# Designing a minibinder for a barstar domain protein from Xanthomonadales

How can a small protein cover hydrophobic side chains and pair with exposed backbone while accommodating the charges around them? That is the problem posed by this site on a barstar (barnase inhibitor) domain-containing protein from Xanthomonadales, where a largely nonpolar strand lies among helices bearing many acidic residues.

The target sequence is: MSSTIDFADAQRNGAYLVGETDLDTLDAAAHDEGHLVRRISLAGCRDKSDLLQRIAKSLAFPATFGANWDALADCLGDLGWLPQAGGYAWLFDHADELRDASENDFDVLCDALDDACKRWKDRGTPCFAFLALPDDAFTSR

The starting binder, 65 residues long, is: RRPYLKDIPPEVADELQRFVDEAERVDRSAFIAVQGPDGRLYVVSFEMAKRVLADYDRAVEEARR

Structure prediction before any mutation:
């Protein structure tokens, strides 16, 4: 039996790859669940330094953010400066541009997001990261 | 370009087909999570799942020739 995903279910927390045409629908669905939704554009993003600054800006990380993977993990597991919400959804648009420029940074980002979402799962809080790729990356046209 | 859900295993294609059939009857706004050939997790909508299955079916037909 196929398993539909319920965005209110913290057991499904994680980082997922999605098609760009589905991103707006996921955005709306996460808002409808009462989640805090933030979009992070990776258009033109080529490296770790640029990536971390975009995330820090979109998620309003504290000025003390050290701009490294460990600091990202700490911030994603805290979120205490953000408005109170039923859960979290992070929507990364144009994620293929980062992967094409630096596959290693893309892979580490996916793992860091997934790990952070799993820590929120342990607390019973829904947390989803969606990394959008062009639809033609999913299928041949 | 490297389609991420190209060359999915038959088991994943069967799972997607069951999802599409059920979602069409019950809730076309549903999403399914599947593991891609790259080992990463994907979330696909009813509409994207149909596109992935259409490519799968086409590839199977071409391989029979």
């Amino acid at each position: 039996m196929s398993s539909t995903i319920d965005f209110a279910d913290a057991q499904r927390n994680g980082a997922y790859l999605v098609g760009e045409t589905d991103l707006d629908t996921l955005d709306a669905a996460a808002h409808d669940e009462g989640h805090l939704v933030r979009r992070i554009s990776l258009a033109g993003c080529r490296d770790k330094s640029d990536l971390l600054q975009r995330i820090a800006k979109s998620l309003a990380f504290p000025a003390t953010f050290g701009a490294n993977w460990d600091a990202l993990a700490d911030c994603l597991g805290d979120l205490g400066w953000l408005p109170q919400a039923g859960g979290y959804a992070w929507l990364f648009d144009h994620a293929d541009e980062l992967r094409d420029a630096s596959e290693n940074d893309f892979d580490v980002l996916c793992d860091a997001l997934d790990d952070a979402c799993k820590r929120w799962k342990d607390r019973g809080t829904p947390c989803f990261a969606f990394l959008a790729l062009p639809d033609d990356a999913f299928t041949s046209r | 370009r490297r389609p991420y859900l190209k060359d999915i295993p038959p088991e994943v294609a069967d799972e997607l087909q069951r999802f599409v059939d059920e979602a069409e009857r019950v809730d076309r706004s549903a999403f399914i999570a599947v593991q891609g050939p790259d080992g990463r997790l994907y979330v696909v909508s009813f509409e994207m799942a149909k596109r992935v299955l259409a490519d799968y079916d086409r590839a199977v037909e071409e391989a029979r020739r």

None of these binders has been made or tested, so every structure and outcome is a computed prediction. Each mutant is built from the parent sequence, meaning the best design so far, and compared with it. Mutations are always in the binder.

1. The binder's loop residue Pro3 touches target Thr139, while its neighbour Tyr4 meets target Arg99, Leu133 and Ala137, hydrogen bonding to the arginine. What would Pro3→Glu with Tyr4→Phe do to target engagement? Probably very little, by prediction, so the parent sequence stays. Glu3 finds no steady partner, and Phe4 lies against target Leu17, Arg99 and Leu133 without the tyrosine's hydrogen bonds. A new salt bridge from binder Arg2 to target Glu103 may offset the losses.

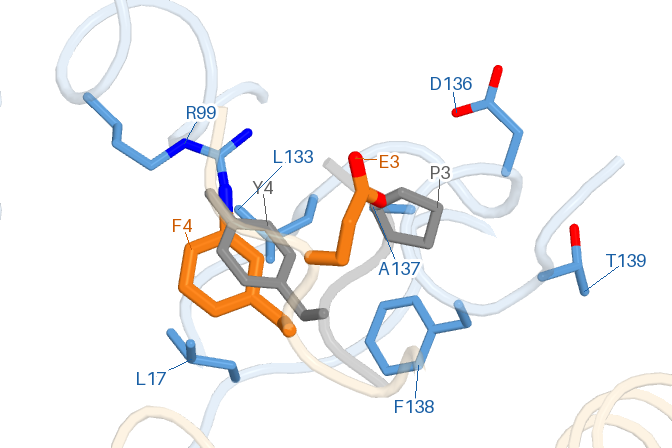
Pro3→Glu and Tyr4→Phe, with old side chains gray and new ones orange, near target Leu17, Arg99, Leu133 and Thr139 in blue. Here and below, any dashes link polar atoms that lie close in one sampled model; the text goes by what most predictions agree on, which may be fewer bonds.

2. Phe31, on the binder's first strand, nestles among target Phe7, Asp22, Thr25 and Leu26, and Met48, in its second helix, touches target Asp135 and Phe138. Would swapping in Phe31→Ile and Met48→Trp be an upgrade? No, it is a large predicted downgrade. Ile31 reaches only target Ile5 and Phe7, and Trp48 only Phe138. Lost contact with the target helix carrying Leu26 is a plausible cause, though the bulky tryptophan may contribute.

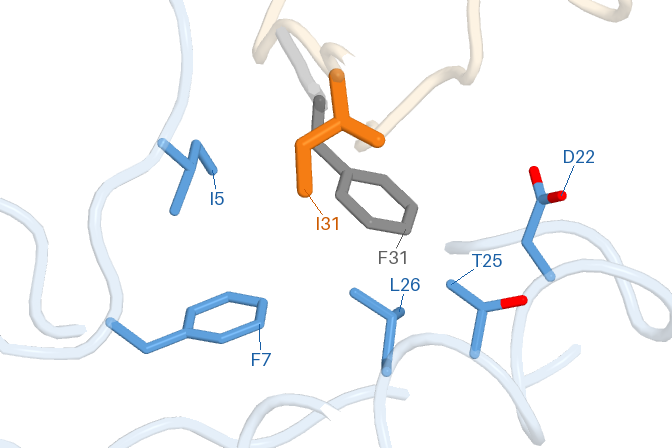
Phe31→Ile among target Ile5, Phe7, Asp22, Thr25 and Leu26.

3. Binder Pro3 rests against target Thr139, while Leu41, on the binder's second strand, touches target Tyr16 and pairs with the backbone of Leu17. Do Pro3→Lys and Leu41→Ala strengthen binding? Yes, predicted binding strengthens, and this mutant becomes the parent sequence. Ala41 keeps the leucine's contacts, and Lys3 has no steady partner. Nearby, binder Leu5 and Lys6 gain hydrogen bonds to the target backbone at Ala137 and Asp136, respectively. The loop may be settling better, but neither mutation can be credited alone.

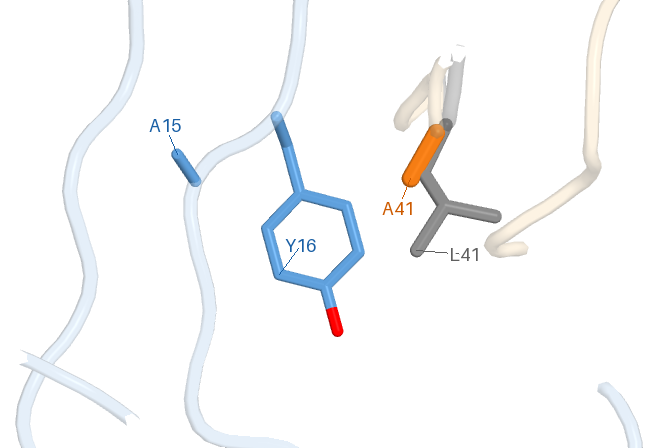
Leu41→Ala beside target Ala15 and Tyr16.

4. Binder Phe31 sits against target Phe7, Asp22, Thr25 and Leu26, and binder Tyr42, on the second strand, spans target Leu17 and Phe138. Is it true that Phe31→His and Tyr42→Trp would leave binding unaffected? No, binding is predicted to drop. His31 hydrogen bonds to target Thr25 but leaves Asp22, while Trp42 keeps the tyrosine's partners. Binder Lys6 lets go of target Asp136 and Phe138. A polar ring may suit the first patch poorly, or the larger tryptophan may disturb the loop.

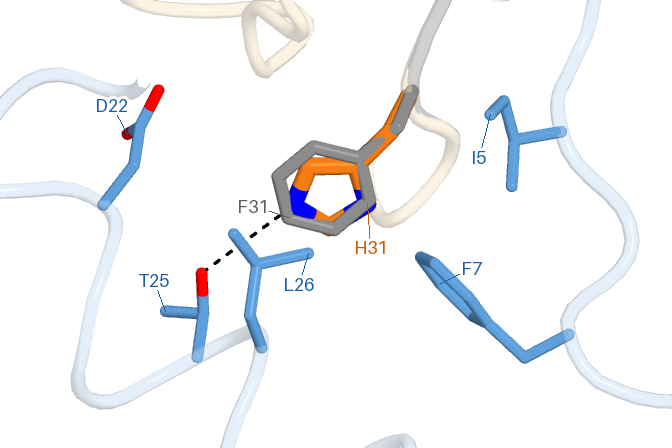
Phe31→His with target Phe7, Asp22, Thr25 and Leu26.

5. On the binder's first strand, Ile32 touches target Ser3. In its second helix, Asp55 meets target Thr139 and bonds to the Ser140 backbone. How would Ile32→Thr and Asp55→Leu affect engagement? The prediction is essentially no change, and neither is kept. Thr32 hydrogen bonds to the target's Ser3 backbone, whereas Leu55 only grazes its partners. Gains near the target's N-terminus may balance losses near its C-terminus.

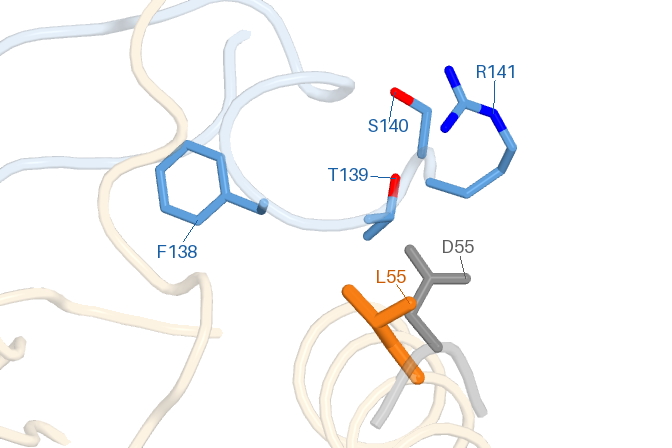
Asp55→Leu alongside target Phe138, Thr139, Ser140 and Arg141.

6. Phe19, in the binder's first helix, brushes target Thr4, and Ser45, on its second strand, hydrogen bonds to target Asp22 through both backbone and side chain. Suppose someone introduces Phe19→His and Ser45→Arg: is that an upgrade? No, it is a computed downgrade. His19 bonds to the target's Ser2 backbone, but Arg45 merely leans on target Asp22, with the hydrogen bonds gone. An opposite charge may be no substitute for a small, well-placed hydroxyl.

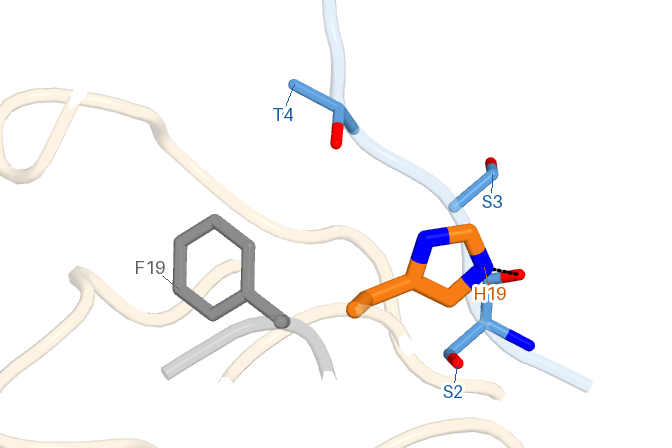
Phe19→His near target Ser2, Ser3 and Thr4.

7. The binder's strand residue Val43 touches target Tyr16 and Val18 and pairs with Leu17, while its helix residue Val52 touches target Phe138. Do Val43→Leu and Val52→Thr strengthen binding? No, modelled binding stays about the same, and the parent sequence stands. Leu43 retains the pairing and reaches target Ile5, Phe7, Tyr16, Leu26 and Phe130. Thr52 trades nonpolar contact for a bond to the target's Phe138 backbone. The two effects may cancel, or both may be small.

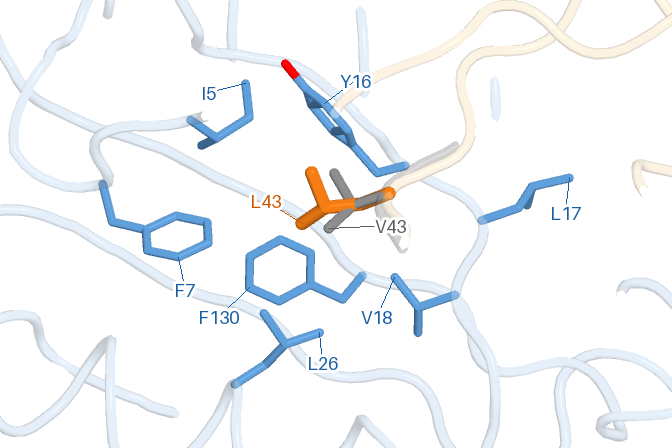
Val43→Leu amid target Ile5, Phe7, Tyr16, Leu26 and Phe130.

8. Binder Lys6 bonds to the target's Asp136 backbone and lies along Ala137 to Thr139, while binder Tyr42 contacts target Leu17 and Phe138. Would Lys6→Pro and Tyr42→Phe leave binding unaffected? No, predicted binding falls. Phe42 keeps the same neighbours, but Pro6 makes no lasting contact. Losing the lysine's hold is a reasonable explanation, although the missing tyrosine hydroxyl could also matter.

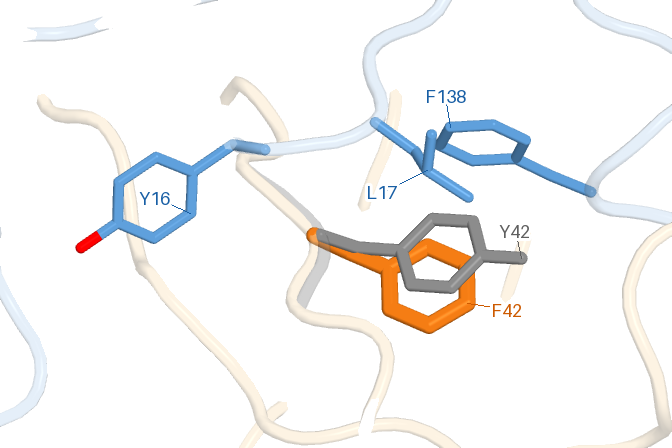
Tyr42→Phe beside target Tyr16, Leu17 and Phe138.

9. Binder Ala41 touches target Tyr16 and pairs with Leu17, next to where binder Tyr42 meets target Leu17 and Phe138. What follows for engagement from Ala41→Ile with Tyr42→Phe? Weaker engagement is expected. Both new residues preserve those contacts, so local packing does not explain the result. Binder Leu5 and Lys6 do lose their hydrogen bonds to the target. Phe42 has now appeared in two setbacks, which casts suspicion on it without isolating it.

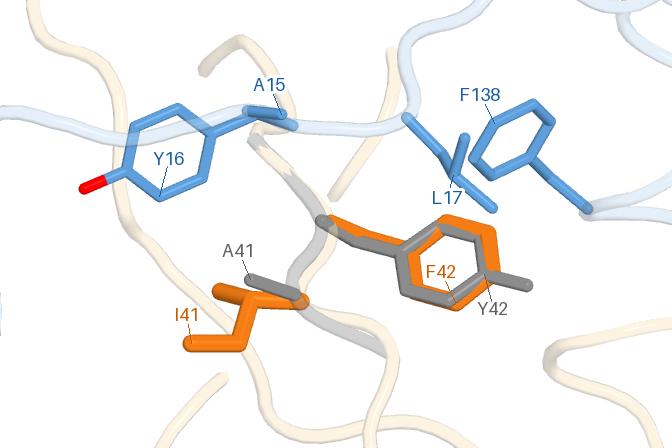
Ala41→Ile and Tyr42→Phe with target Ala15, Tyr16, Leu17 and Phe138.

10. Neither Lys3 in the binder's loop nor Phe46 in its second helix touches the target consistently. Would Lys3→Ile and Phe46→Tyr be an upgrade? No, the prediction is more of a wash, and neither is carried forward. Ile3 only skims target Ala137, and Tyr46 still has no steady partner. Both positions seem tolerant of these changes, even though binder Lys6 loses contacts.

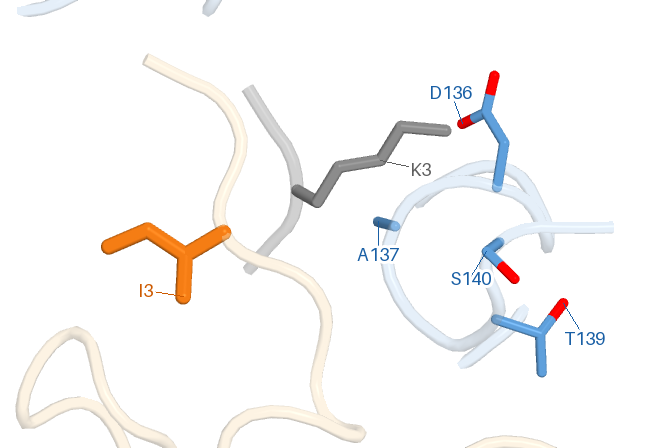
Lys3→Ile near target Asp136, Ala137, Thr139 and Ser140.

11. Binder Lys3 lacks a regular partner, while binder Ala41 lies against target Tyr16 and pairs with Leu17. Do Lys3→Arg and Ala41→Asp tighten binding? No, computed binding is about level, so the parent sequence remains. Arg3 brushes target Ala137, and Asp41 preserves the alanine's contacts. Position 41 probably works mainly through its backbone, which would explain why it can accept a charge.

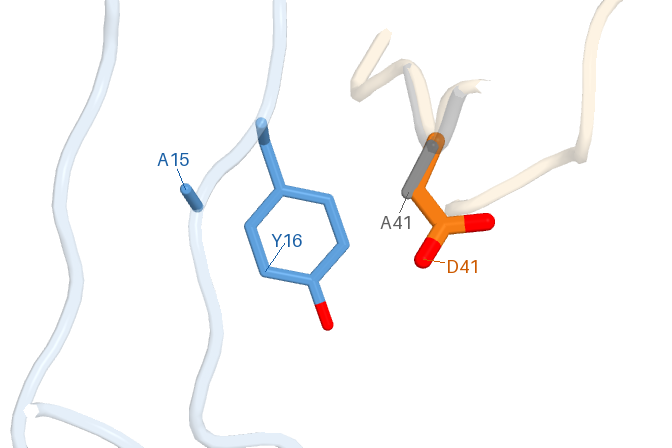
Ala41→Asp next to target Ala15 and Tyr16.

12. In the binder's loop, Tyr4 lies against target Arg99, Leu133 and Ala137, while Ile8 has no stable target contact. Is binding indifferent to Tyr4→Glu and Ile8→Leu? No, it is predicted to rise, and this mutant becomes the parent sequence. Glu4 forms a salt bridge with target Arg99 and still touches Ala137, while binder Arg2 gains a salt bridge to target Asp107. Charge pairing is the likely reason, though an indirect effect of Leu8, which stays off the interface, cannot be excluded.

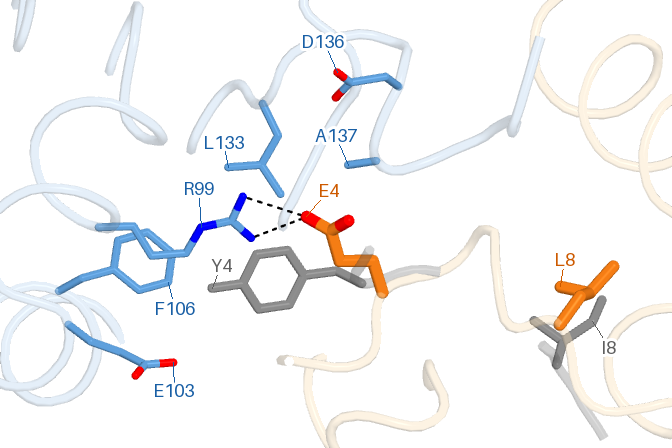
Tyr4→Glu and Ile8→Leu with target Arg99, Glu103, Leu133 and Ala137.

13. Arg40, on the binder's second strand, forms salt bridges with target Asp107 and Asp111 and touches Leu17 and Cys110. Binder Tyr42 covers target Leu17 and Phe138. What would Arg40→Met and Tyr42→Leu mean for engagement? It is predicted to be far weaker. Met40 contacts target Ala15, Tyr16, Leu17 and Cys110 but cannot pair with the acids, and Leu42 retains only target Phe138. Both the lost charge and the lost ring may be costly.

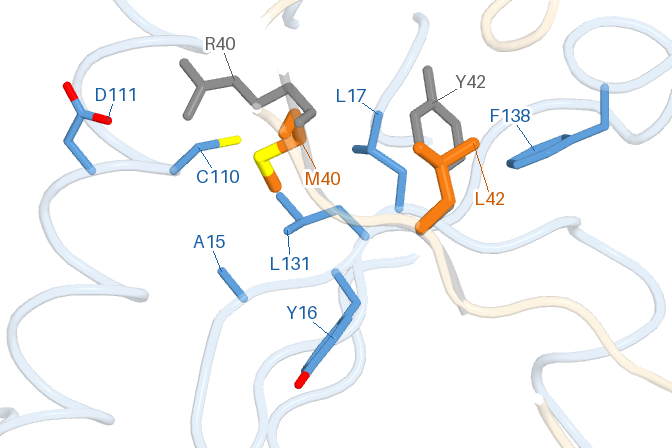
Arg40→Met and Tyr42→Leu among target Leu17, Cys110, Asp111 and Phe138.

14. Binder Arg40 pairs with target Asp107 and Asp111, and Val44, further along the same binder strand, touches target Phe138. Would Arg40→His with Val44→Trp improve binding? No, the modelled downgrade is large. His40 hydrogen bonds to target Asp107 but forms no salt bridge, and Trp44 still meets target Phe138. Short, mostly neutral histidine probably cannot replace arginine here. The tryptophan might also crowd the binder's loop, which loses hydrogen bonds to the target.

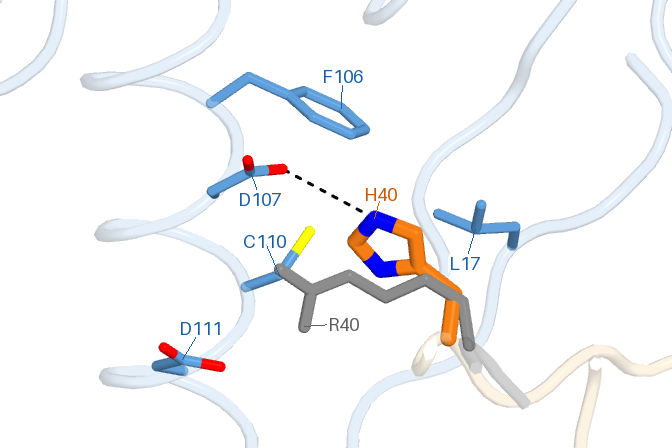
Arg40→His facing target Leu17, Asp107, Cys110 and Asp111.

15. Binder Ala41 adjoins target Tyr16, and binder Tyr42 rests on target Leu17 and Phe138. Do Ala41→Leu and Tyr42→His strengthen binding? No, predicted binding gets much weaker. Local contacts persist, but binder Arg2 leaves target Glu103 and Asp107, and binder Leu5 loses its bond to target Ala137. Histidine may be too polar for its hydrophobic neighbours, although restoring Leu41 also undoes part of an earlier accepted pair.

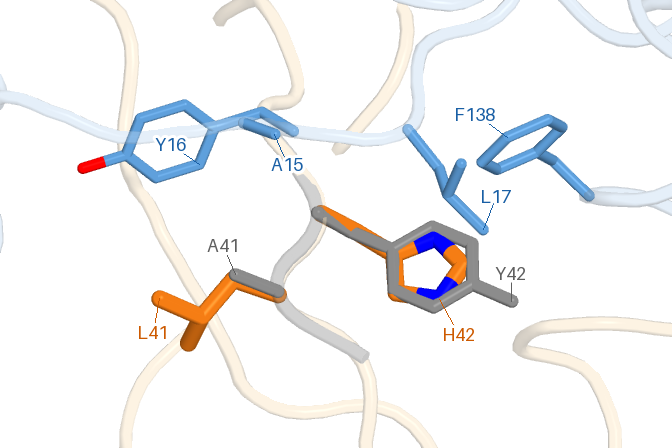
Ala41→Leu and Tyr42→His beside target Ala15, Tyr16, Leu17 and Phe138.

16. Met48 and Val52, a turn apart in the binder's second helix, both press against target Phe138. How would engagement respond to Met48→Thr and Val52→Ala? It is expected to weaken. Thr48 still touches target Phe138 and adds a hydrogen bond to Asp22, but Ala52 hardly reaches the target. Binder Glu4 also loses its salt bridge to target Arg99. The smaller side chains plausibly leave the target's ring less well enclosed.

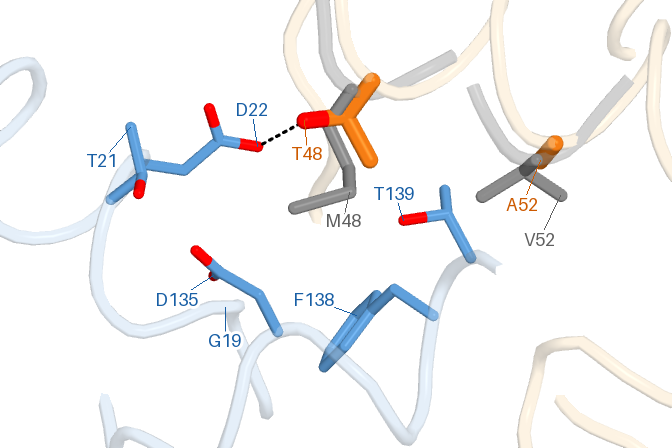
Met48→Thr and Val52→Ala near target Asp22, Asp135, Phe138 and Thr139.

17. Binder Lys6 runs along target Asp136 to Thr139, bonding to the backbone there, and binder Tyr42 bridges target Leu17 and Phe138. Suppose Lys6→Ile and Tyr42→Asp go in: is that an upgrade? No, it is a steep predicted downgrade. Ile6 makes only glancing contact with target Thr139 and Ser140, and Asp42 loses target Leu17. Placing a carboxylate beside hydrophobic groups probably compounds the loss of the lysine's contacts.

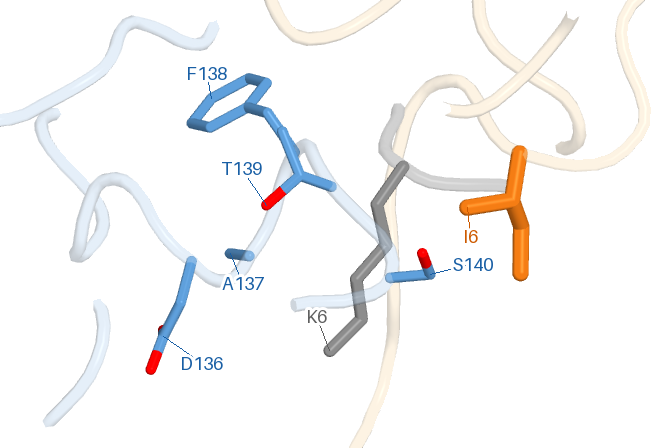
Lys6→Ile alongside target Asp136, Ala137, Phe138, Thr139 and Ser140.

18. Binder Glu4 pairs with target Arg99, while binder Asp55 touches target Thr139 and Ser140. Would Glu4→Asp and Asp55→Ser leave binding as it is? No, computed binding drops. Asp4 keeps the salt bridge, and Ser55 keeps the hydrogen bond to the target's Ser140 backbone, though it no longer packs against that residue. Binder Lys6 also loses packing with target Asp136. These modest differences do not clearly explain the decline.

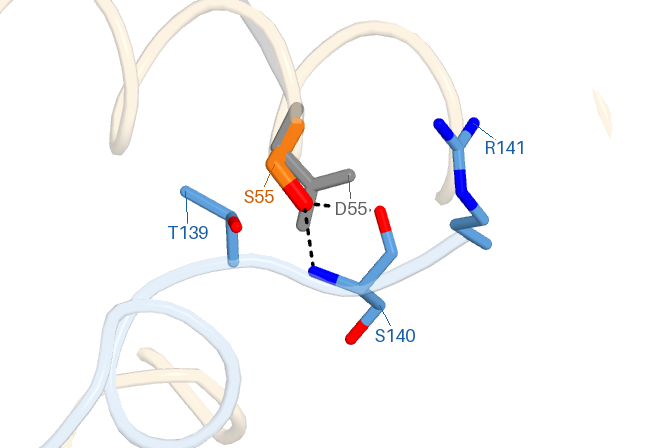
Asp55→Ser near target Thr139, Ser140 and Arg141.

The best design overall is mutant 12, which carries Pro3→Lys, Tyr4→Glu, Ile8→Leu and Leu41→Ala. It is predicted to be a far better binder than the starting design, and its interface is modelled with confidence.

Its sequence is: RRKELKDLPPEVADELQRFVDEAERVDRSAFIAVQGPDGRAYVVSFEMAKRVLADYDRAVEEARR

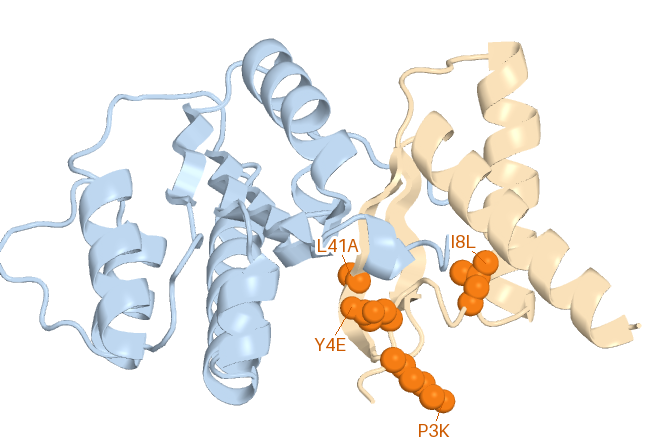
The final complex, with the target pale blue, the binder pale orange and the side chains that differ from the start as orange spheres.

What does this target want? Because the mutations come in pairs, each preference is an inference. The predictions favor a binder strand that pairs with target Leu17 through the backbone of positions 41 and 43, with alanine sufficient at 41 and valine or leucine at 43. They favor arginine at binder position 40 to reach target Asp107 and Asp111, tyrosine at 42 across target Leu17 and Phe138, and serine at 45 for target Asp22. Binder Phe31 covers the patch around target Phe7 and Leu26, while binder Leu5, Val44, Met48 and Val52 surround target Phe138.

At the rim, the predictions favor complementary charges, with binder Glu4 facing target Arg99 and binder Arg2 facing target Glu103 and Asp107. Binder Lys6 and Asp55 hold the backbone near the target's C-terminus, whereas binder positions 3 and 46 appear permissive. The predictions count against removing the charge at binder position 40, replacing the rings at 31 and 42, or shrinking 48 and 52 together, and they give no support to tryptophan at 44 or 48.